The target is the bacterial Sigma-K factor.

Target sequence: MKINEENYIRELKQHNESALAYIIERYGGLVKSVVRKHLYALPQYQEECMNDIFFQVWNNIQYFDCMKNSFKNWIAGVSRYRAIDCLRKHRRELEVENIEDVAAAKEEEAYQRLIDQEISKELEQMLSCLNPRDQELFRRLYIEEQDISQVSREMGMQESAVYNHVSRGKRKIRNLYPREQKER

Starting binder sequence: MTFKEFKEKALKILKETGVDIFDKGFKDFLIITLKEAKRAGYSKEEKREIVKEFVIEAFLIIFDQD

In silico complex, binder last:
Amino acid sequence: MKINEENYIRELKQHNESALAYIIERYGGLVKSVVRKHLYALPQYQEECMNDIFFQVWNNIQYFDCMKNSFKNWIAGVSRYRAIDCLRKHRRELEVENIEDVAAAKEEEAYQRLIDQEISKELEQMLSCLNPRDQELFRRLYIEEQDISQVSREMGMQESAVYNHVSRGKRKIRNLYPREQKER
Amino acid sequence: MTFKEFKEKALKILKETGVDIFDKGFKDFLIITLKEAKRAGYSKEEKREIVKEFVIEAFLIIFDQD
Repeated sequence: MKINEENYIRELKQHNESALAYIIERYGGLVKSVVRKHLYALPQYQEECMNDIFFQVWNNIQYFDCMKNSFKNWIAGVSRYRAIDCLRKHRRELEVENIEDVAAAKEEEAYQRLIDQEISKELEQMLSCLNPRDQELFRRLYIEEQDISQVSREMGMQESAVYNHVSRGKRKIRNLYPREQKER
Repeated sequence: MTFKEFKEKALKILKETGVDIFDKGFKDFLIITLKEAKRAGYSKEEKREIVKEFVIEAFLIIFDQD
């Protein structure tokens, strides 16, 4: 199947290896630029880091939502995090360190709760300007992390309507959310 | 690196991506940053500050997208 600008994300989500090849060709320069910026002092690890980035793209493409972000921005973000992690991994290998797999799992859960609590706090302040239906929509999507399909089914809205309400709600929040939060 | 320098670098990365609070990738960024903060040895209080400031910044990005 020919991979092109219109289908490469869909084909990557189906784990078509030709889609990964297309992405490496199209975005390799961007990824390389990010890797070189952060691993300038460690050129021997740059190729490994680039391979790790594309492996992470392959494994995590299901989390990419084209309605929220461009693929370019998404892969740039993945690249930045992996490059920084690679840099610290090699610093860490020079130091003695204990690995605590069970404690790490519990700590990640604590981080999720902390993030959700702070998002909920700020989101509730922002949502006060929306009608109750749109408030519930944003809560389901951003606090409860429900799929668009689940929200569509449970709220009795077509998926296109969900997207339209989100777009309008963001615009209304932008216009009404206190400018002091933005300026601080 | 100091906590202040770490936080400012991480926030700069967030701003460069243009990821707002409604982007599902925002939480991934923040979790990654918190794992980095743990490896650097920063306190629980310092990690809570990261969360607060990232959430606020992700909301402010909405207003910069005129």

All structures and binding outcomes described here are computed predictions, not measurements.

## Variant 1: D64E

D64, at the end of the binder's third helix, has no lasting contact with the target. If the D64E variant were made, would it lose grip on the target?

Prediction: No, its grip would tighten. E64 only grazes target R174, but the binder shifts, bringing its K52 against target E122 and its I56 against target M126 and Y177. Glutamate carries the same charge on a longer side chain, and that reach may favor the new placement. D64E enters the working design.

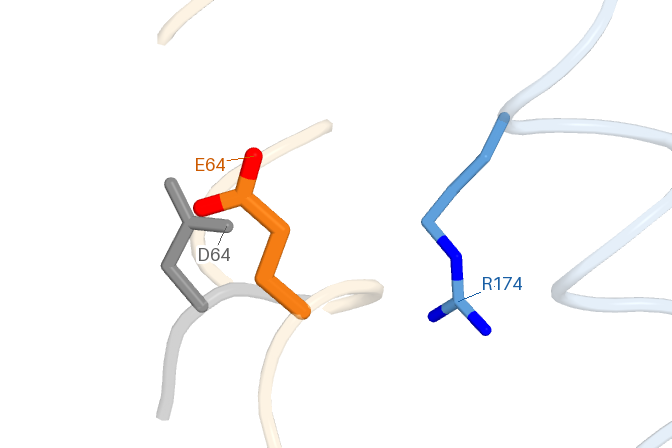
D64E near target R174, with the old binder laid onto the new pose, the old side chain gray, the new one orange and the target blue. The close-ups each come from a single predicted structure, whose polar contacts are dashed; the discussion ignores those that don't recur across predictions.

## Variant 2: Q65D

Q65, in the binder's tail, makes a backbone hydrogen bond with target K170. Would the binder bind better or worse after Q65D?

Prediction: Neither, it should be similar. D65 just brushes K170, and binder D66 loses its salt bridge to that lysine. The extra acid seems to add no useful pairing, and Q65 stays.

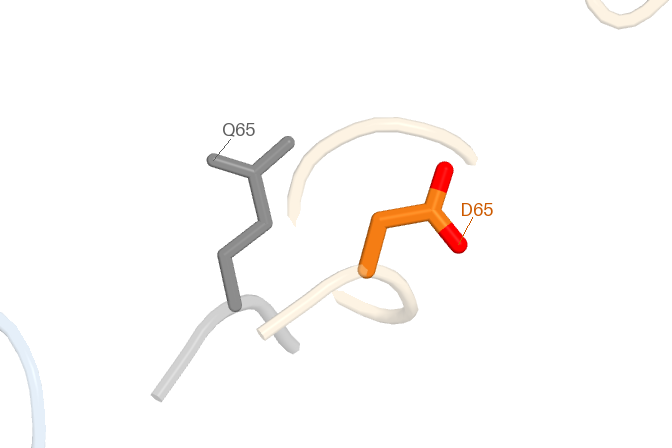
Q65D, with no target residue near enough to be drawn.

## Variant 3: F63R

F63, late in binder helix 3, nestles among target M126, F138, Y142 and I173 and makes a backbone hydrogen bond with R174. Does F63R render the binder less effective at binding the target?

Prediction: Yes, less effective. R63 finds no stable partner, the pose changes, and binder E57 loses its salt bridge to target R179. A charged side chain is probably a poor match for this largely nonpolar pocket. The working design keeps F63.

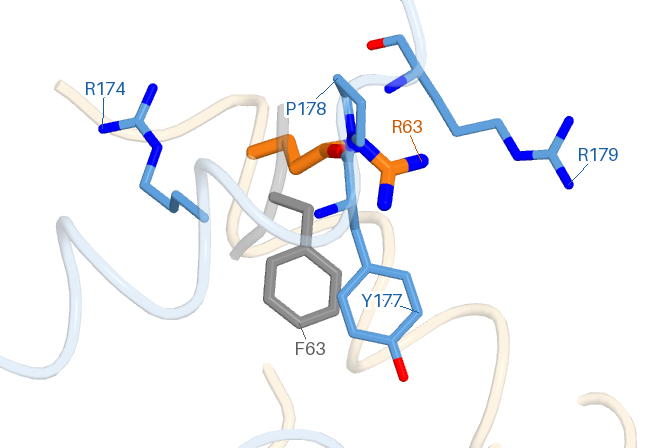
F63R with target R174, Y177, P178 and R179, the old binder overlaid on the new pose.

## Variant 4: D28L

On binder helix 2, D28 forms a salt bridge with target R88 but also lies near the like charge of target E108. If the D28L variant were made, would its hold on the target loosen?

Prediction: No, its hold stays about the same. L28 lightly touches target I84 and R91. Removing the charge takes away both an attraction and a repulsion, which may roughly cancel. The mutation is not kept.

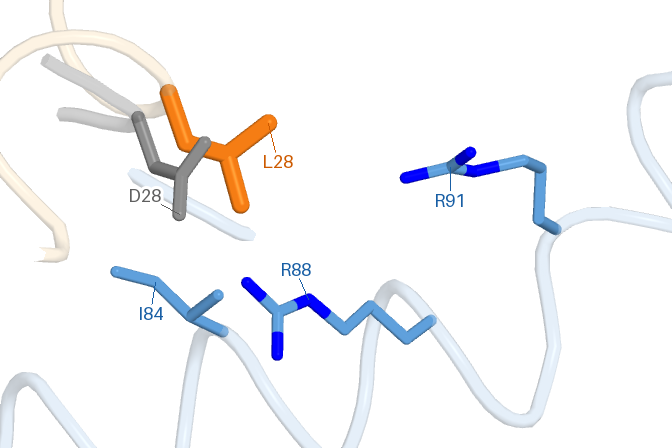
D28L beside target I84, R88 and R91.

## Variant 5: I32Y

I32, a turn further along binder helix 2, rests against target L87. Would binding be better or worse after I32Y?

Prediction: Neither, it should be much the same. Y32 merely skims target Y40. Binder I31 gains contact with target I115, while binder Q65 loses its hydrogen bond to target K170. These small changes may offset one another, and I32 remains.

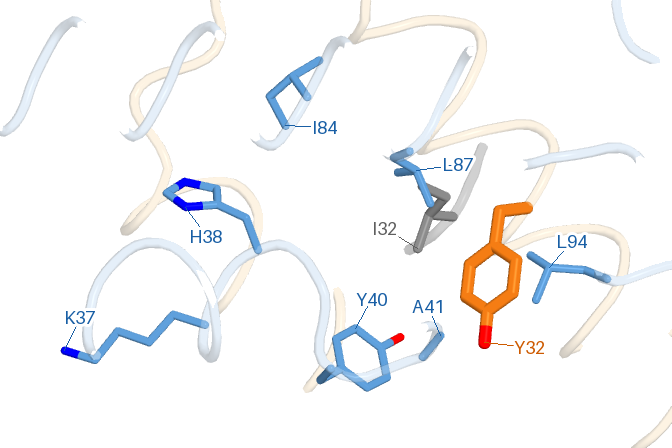
I32Y among target residues including Y40, I84 and L87.

## Variant 6: L60Q

L60, in binder helix 3, lies against Y177 and R179 in a target loop. Does L60Q make the binder less effective?

Prediction: Yes, less effective. Q60 hydrogen-bonds to the backbone of Y177, but the leucine's packing is gone, and binder K52, I56 and Q65 each lose a contact. The new polar bond apparently cannot replace nonpolar surface laid against a tyrosine ring and an arginine's long stem. L60 is retained.

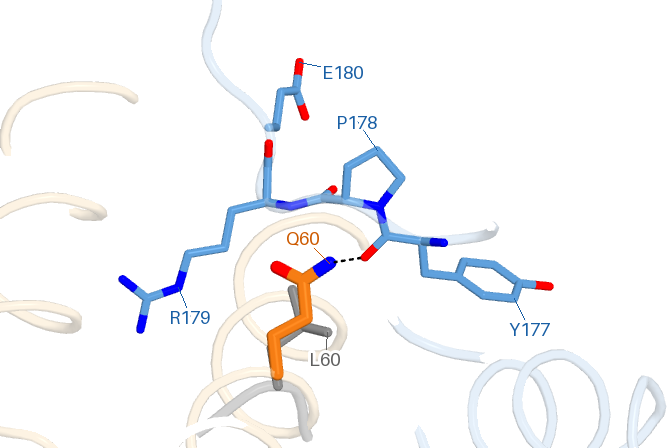
L60Q next to target Y177, P178, R179 and E180.

## Variant 7: K27M

K27, in binder helix 2, forms a salt bridge with target D116. If the K27M variant were made, would it lose grip on the target?

Prediction: No, its grip stays about the same. M27 settles against target Q112 and I115, and binder L34 and L60 pick up contacts with target I115 and M126, respectively. The added packing plausibly makes up for the missing charge pair. The working design is unchanged.

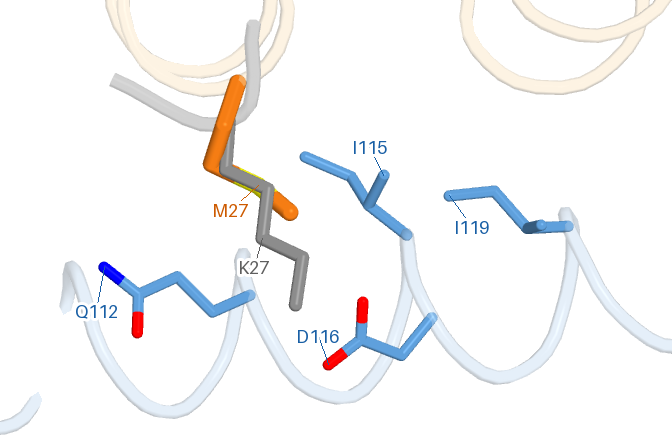
K27M with target Q112, I115, D116 and I119.

## Variant 8: I13Y

I13, in the binder's first helix, leans on target K37. Would the binder bind better or worse after I13Y?

Prediction: Neither, it should be similar. Y13 meets target Y40 instead, and binder D23 gains a salt bridge with target R80. This looks like a trade of comparable packing, though it is unclear why the added bridge brings no benefit. I13 stays.

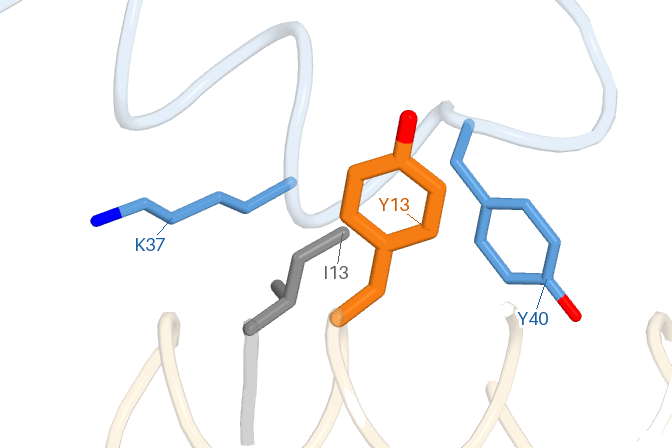
I13Y near target K37 and Y40.

## Variant 9: F63E

Binder F63 occupies the pocket lined by target M126, F138, Y142 and I173, with basic target residues nearby. Does F63E render the binder less effective at binding the target?

Prediction: Yes, less effective. E63 lies against target R174 and gives up the pocket contacts. The pose shifts, with binder helix 2 gaining contacts while R48, K52 and F59 on helix 3 lose some. Since either charge fares worse here, the likely cause is the loss of the nonpolar ring. F63 is kept.

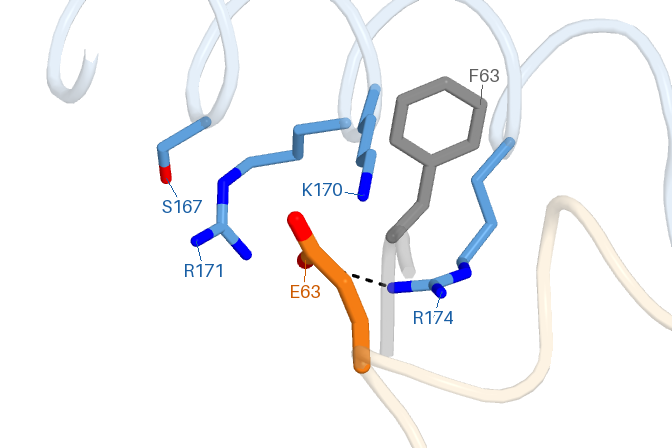
F63E with target S167, K170, R171 and R174, the old binder superposed on the new pose.

## Variant 10: F59L

F59, a turn earlier on binder helix 3, contacts target I119, L123 and M126. If the F59L variant were made, would its grip loosen?

Prediction: No, its grip would tighten. L59 keeps L123 and M126 and exchanges I119 for target E122. Binder T17, I31 and L60 gain contacts, although some packing on target L114 and Y177 is lost. Leucine is still hydrophobic but smaller, and may let the surrounding surfaces fit together more comfortably. F59L joins D64E in the working design.

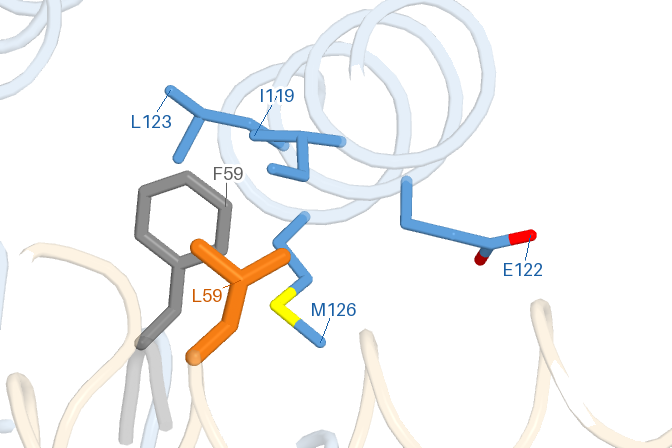
F59L facing target I119, E122, L123 and M126.

## Variant 11: E64Y

In the working design, binder E64 lies along target R179 and forms a salt bridge with it. Would binding be better or worse after E64Y?

Prediction: Neither, it should be comparable. Y64 rests against target R174 and R179 and hydrogen-bonds to the target backbone at R174, Y177 and R179. These contacts seem to stand in for the salt bridge, suggesting that reach matters more than charge here. E64 remains.

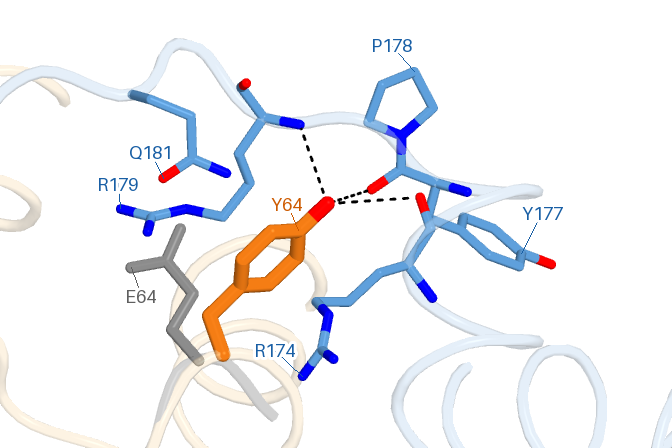
E64Y beside target residues including R174, Y177 and R179.

## Variant 12: F63Y

Binder F63 now sits against target L123, M126, F138 and I173. Does F63Y, which adds a hydroxyl to the ring, make the binder less effective?

Prediction: Yes, far less effective. Y63 lies outside the pocket, against target R174 and R179, and hydrogen-bonds to the backbone of target Y177. The pose shifts, and even the contacts of binder helix 1 rearrange. The pocket probably has no room or no partner for a hydroxyl, so being aromatic is not enough. The working design holds on to F63.

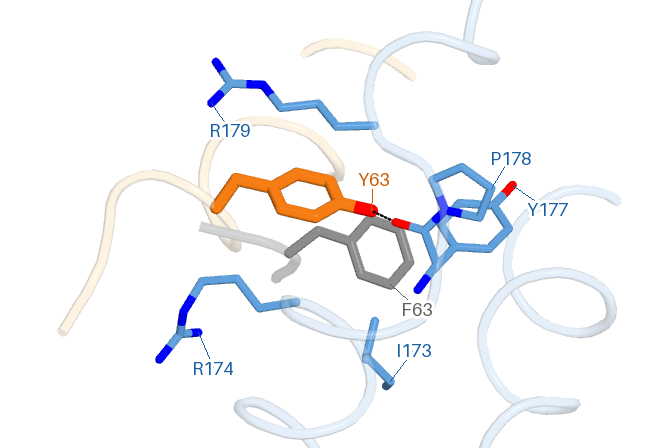
F63Y with target I173, R174, Y177, P178 and R179, the old binder overlaid on the new pose.

## Variant 13: I62S

I62, in binder helix 3, presses against target Y142. If the I62S variant were made, would it lose grip on the target?

Prediction: No, it would grip more tightly. S62 still touches Y142 and now hydrogen-bonds to it. As the pose shifts, binder loop residues V19, I21 and F22 meet target Y81, Y142 and L141, respectively, while binder I13 and T17 lose contacts. A small polar side chain may both satisfy the tyrosine and make room for the loop. I62S is carried forward with F59L/D64E.

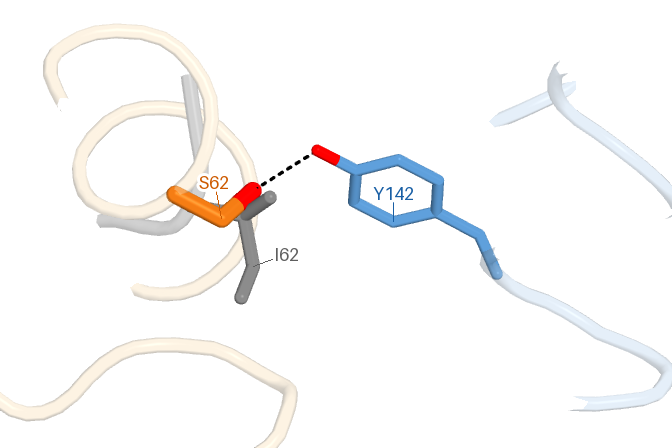
I62S next to target Y142.

## Variant 14: I21S

I21, in the loop between the binder's first two helices, touches target I119 and Y142. Would the binder bind better or worse after I21S?

Prediction: Worse, apparently. S21 makes no lasting contact, and neighboring binder F22 comes away from target L141. Binder R48 and L59 also lose contacts. Serine is likely too short and polar to cover this hydrophobic surface. I21 stays.

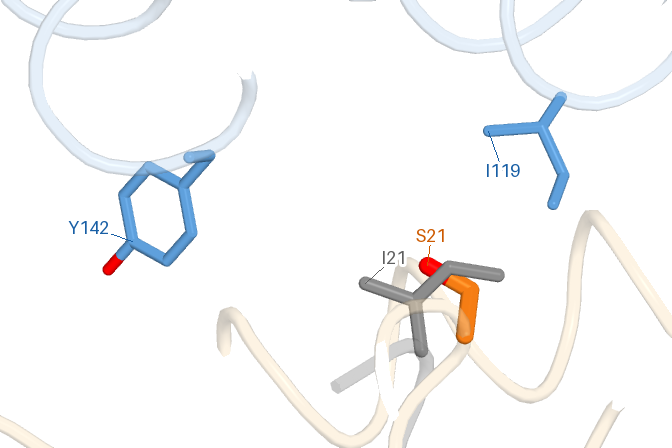
I21S near target I119 and Y142.

## Variant 15: L14I

L14, in binder helix 1, has no consistent contact with the target. Does L14I render the binder less effective at binding?

Prediction: No; about equally effective. I14 does not engage the target either. Exchanging similar hydrophobic side chains outside the contact surface presumably disturbs little. The mutation is not adopted.

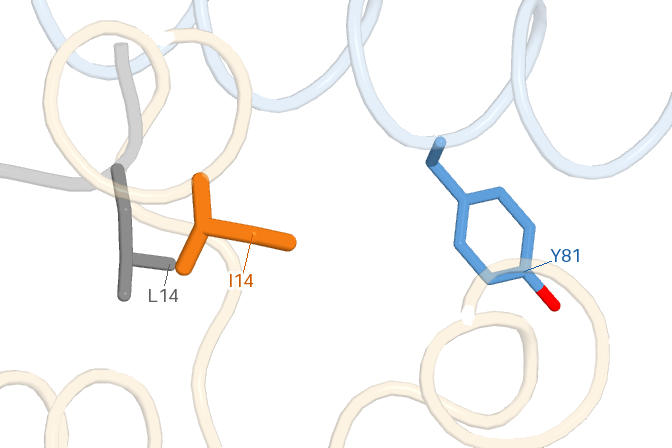
L14I with target Y81.

## Variant 16: V55W

V55, midway along binder helix 3, fits against target E118, I119 and E122. If the V55W variant were made, would it lose its hold on the target?

Prediction: Yes, its hold would loosen greatly. W55 spreads over target I119, E122, L123 and M126. Binder L34, K35 and R48 gain contacts, but binder I21, F22 and I31 part from target I119, L141 and I115. The bulky ring probably acts as a wedge in a closely fitted region, so touching more residues does not help. V55 is retained.

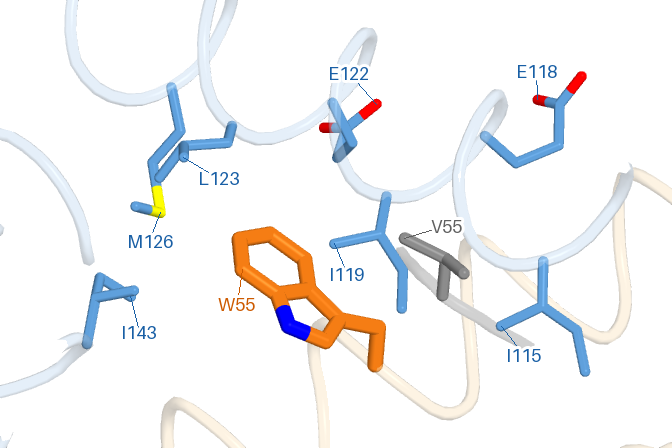
V55W among target residues including E118, I119, E122, L123 and M126.

## Variant 17: K47V

K47, early in binder helix 3, makes only glancing contact with target Y111. Would the binder bind better or worse after K47V?

Prediction: Worse, it seems. V47 has no regular target contact, the pose shifts, and binder V19, R48 and L59 separate from target Y81, L114 and Y142. The lysine's faint contact hardly explains this, though valine's weaker preference for helices may contribute. K47 stays.

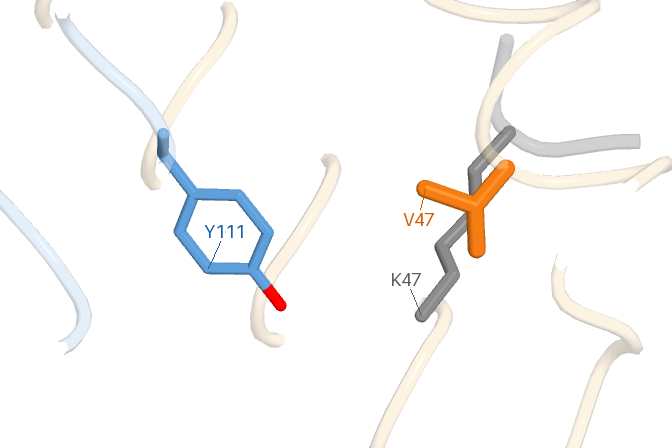
K47V near target Y111, the old binder laid onto the new pose.

## Variant 18: S62A

Binder S62 touches target Y142 and hydrogen-bonds to it. Does S62A make the binder less effective?

Prediction: Yes, less effective. A62 loses Y142 and only brushes target K170. The pose changes, and binder V19, I21 and F22 give up the contacts they gained with I62S. Because alanine is also small, the serine's advantage probably depends on its hydroxyl and not on size alone. S62 is kept.

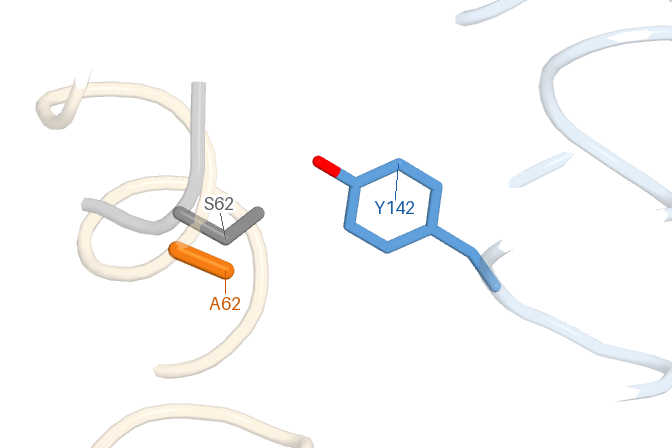
S62A beside target Y142.

## The final design and what the target wants

The best design overall is F59L/I62S/D64E. It is predicted to bind far better than the starting design, and its interface is modelled with confidence.

Final binder sequence: MTFKEFKEKALKILKETGVDIFDKGFKDFLIITLKEAKRAGYSKEEKREIVKEFVIEALLISFEQD

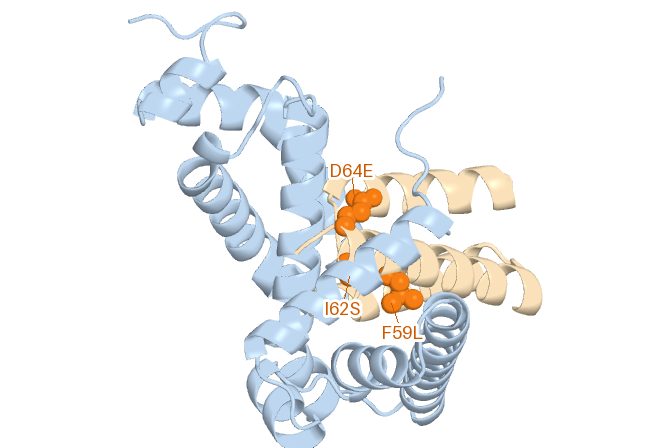
The final complex, with the target pale blue, the binder pale orange and the F59L/I62S/D64E side chains as orange spheres.

The predictions favor a closely fitted hydrophobic face on binder helix 3, where V51, V55, I56, L59 and L60 follow the target from L114 to M126. They prefer compact valine to tryptophan at 55, leucine to phenylalanine at 59, and leucine to glutamine at 60. At binder position 63, phenylalanine best suits the pocket around target M126, F138 and I173. The binder's loop also contributes, with a nonpolar I21 against target I119 and Y142.

Polar side chains are favored at particular spots beside this face: serine at binder position 62 to hydrogen-bond with target Y142, and glutamate or tyrosine at 64 to reach target R179. Binder helix 2 adds packing on target Y111 and I115 along with salt bridges, although those from its K27 or D28 can be given up individually at little predicted cost.

The changes to avoid, by these predictions, are a charge or hydroxyl at binder position 63, great bulk at 55, polar replacements at 21 and 60, valine at 47, and loss of the hydroxyl at 62.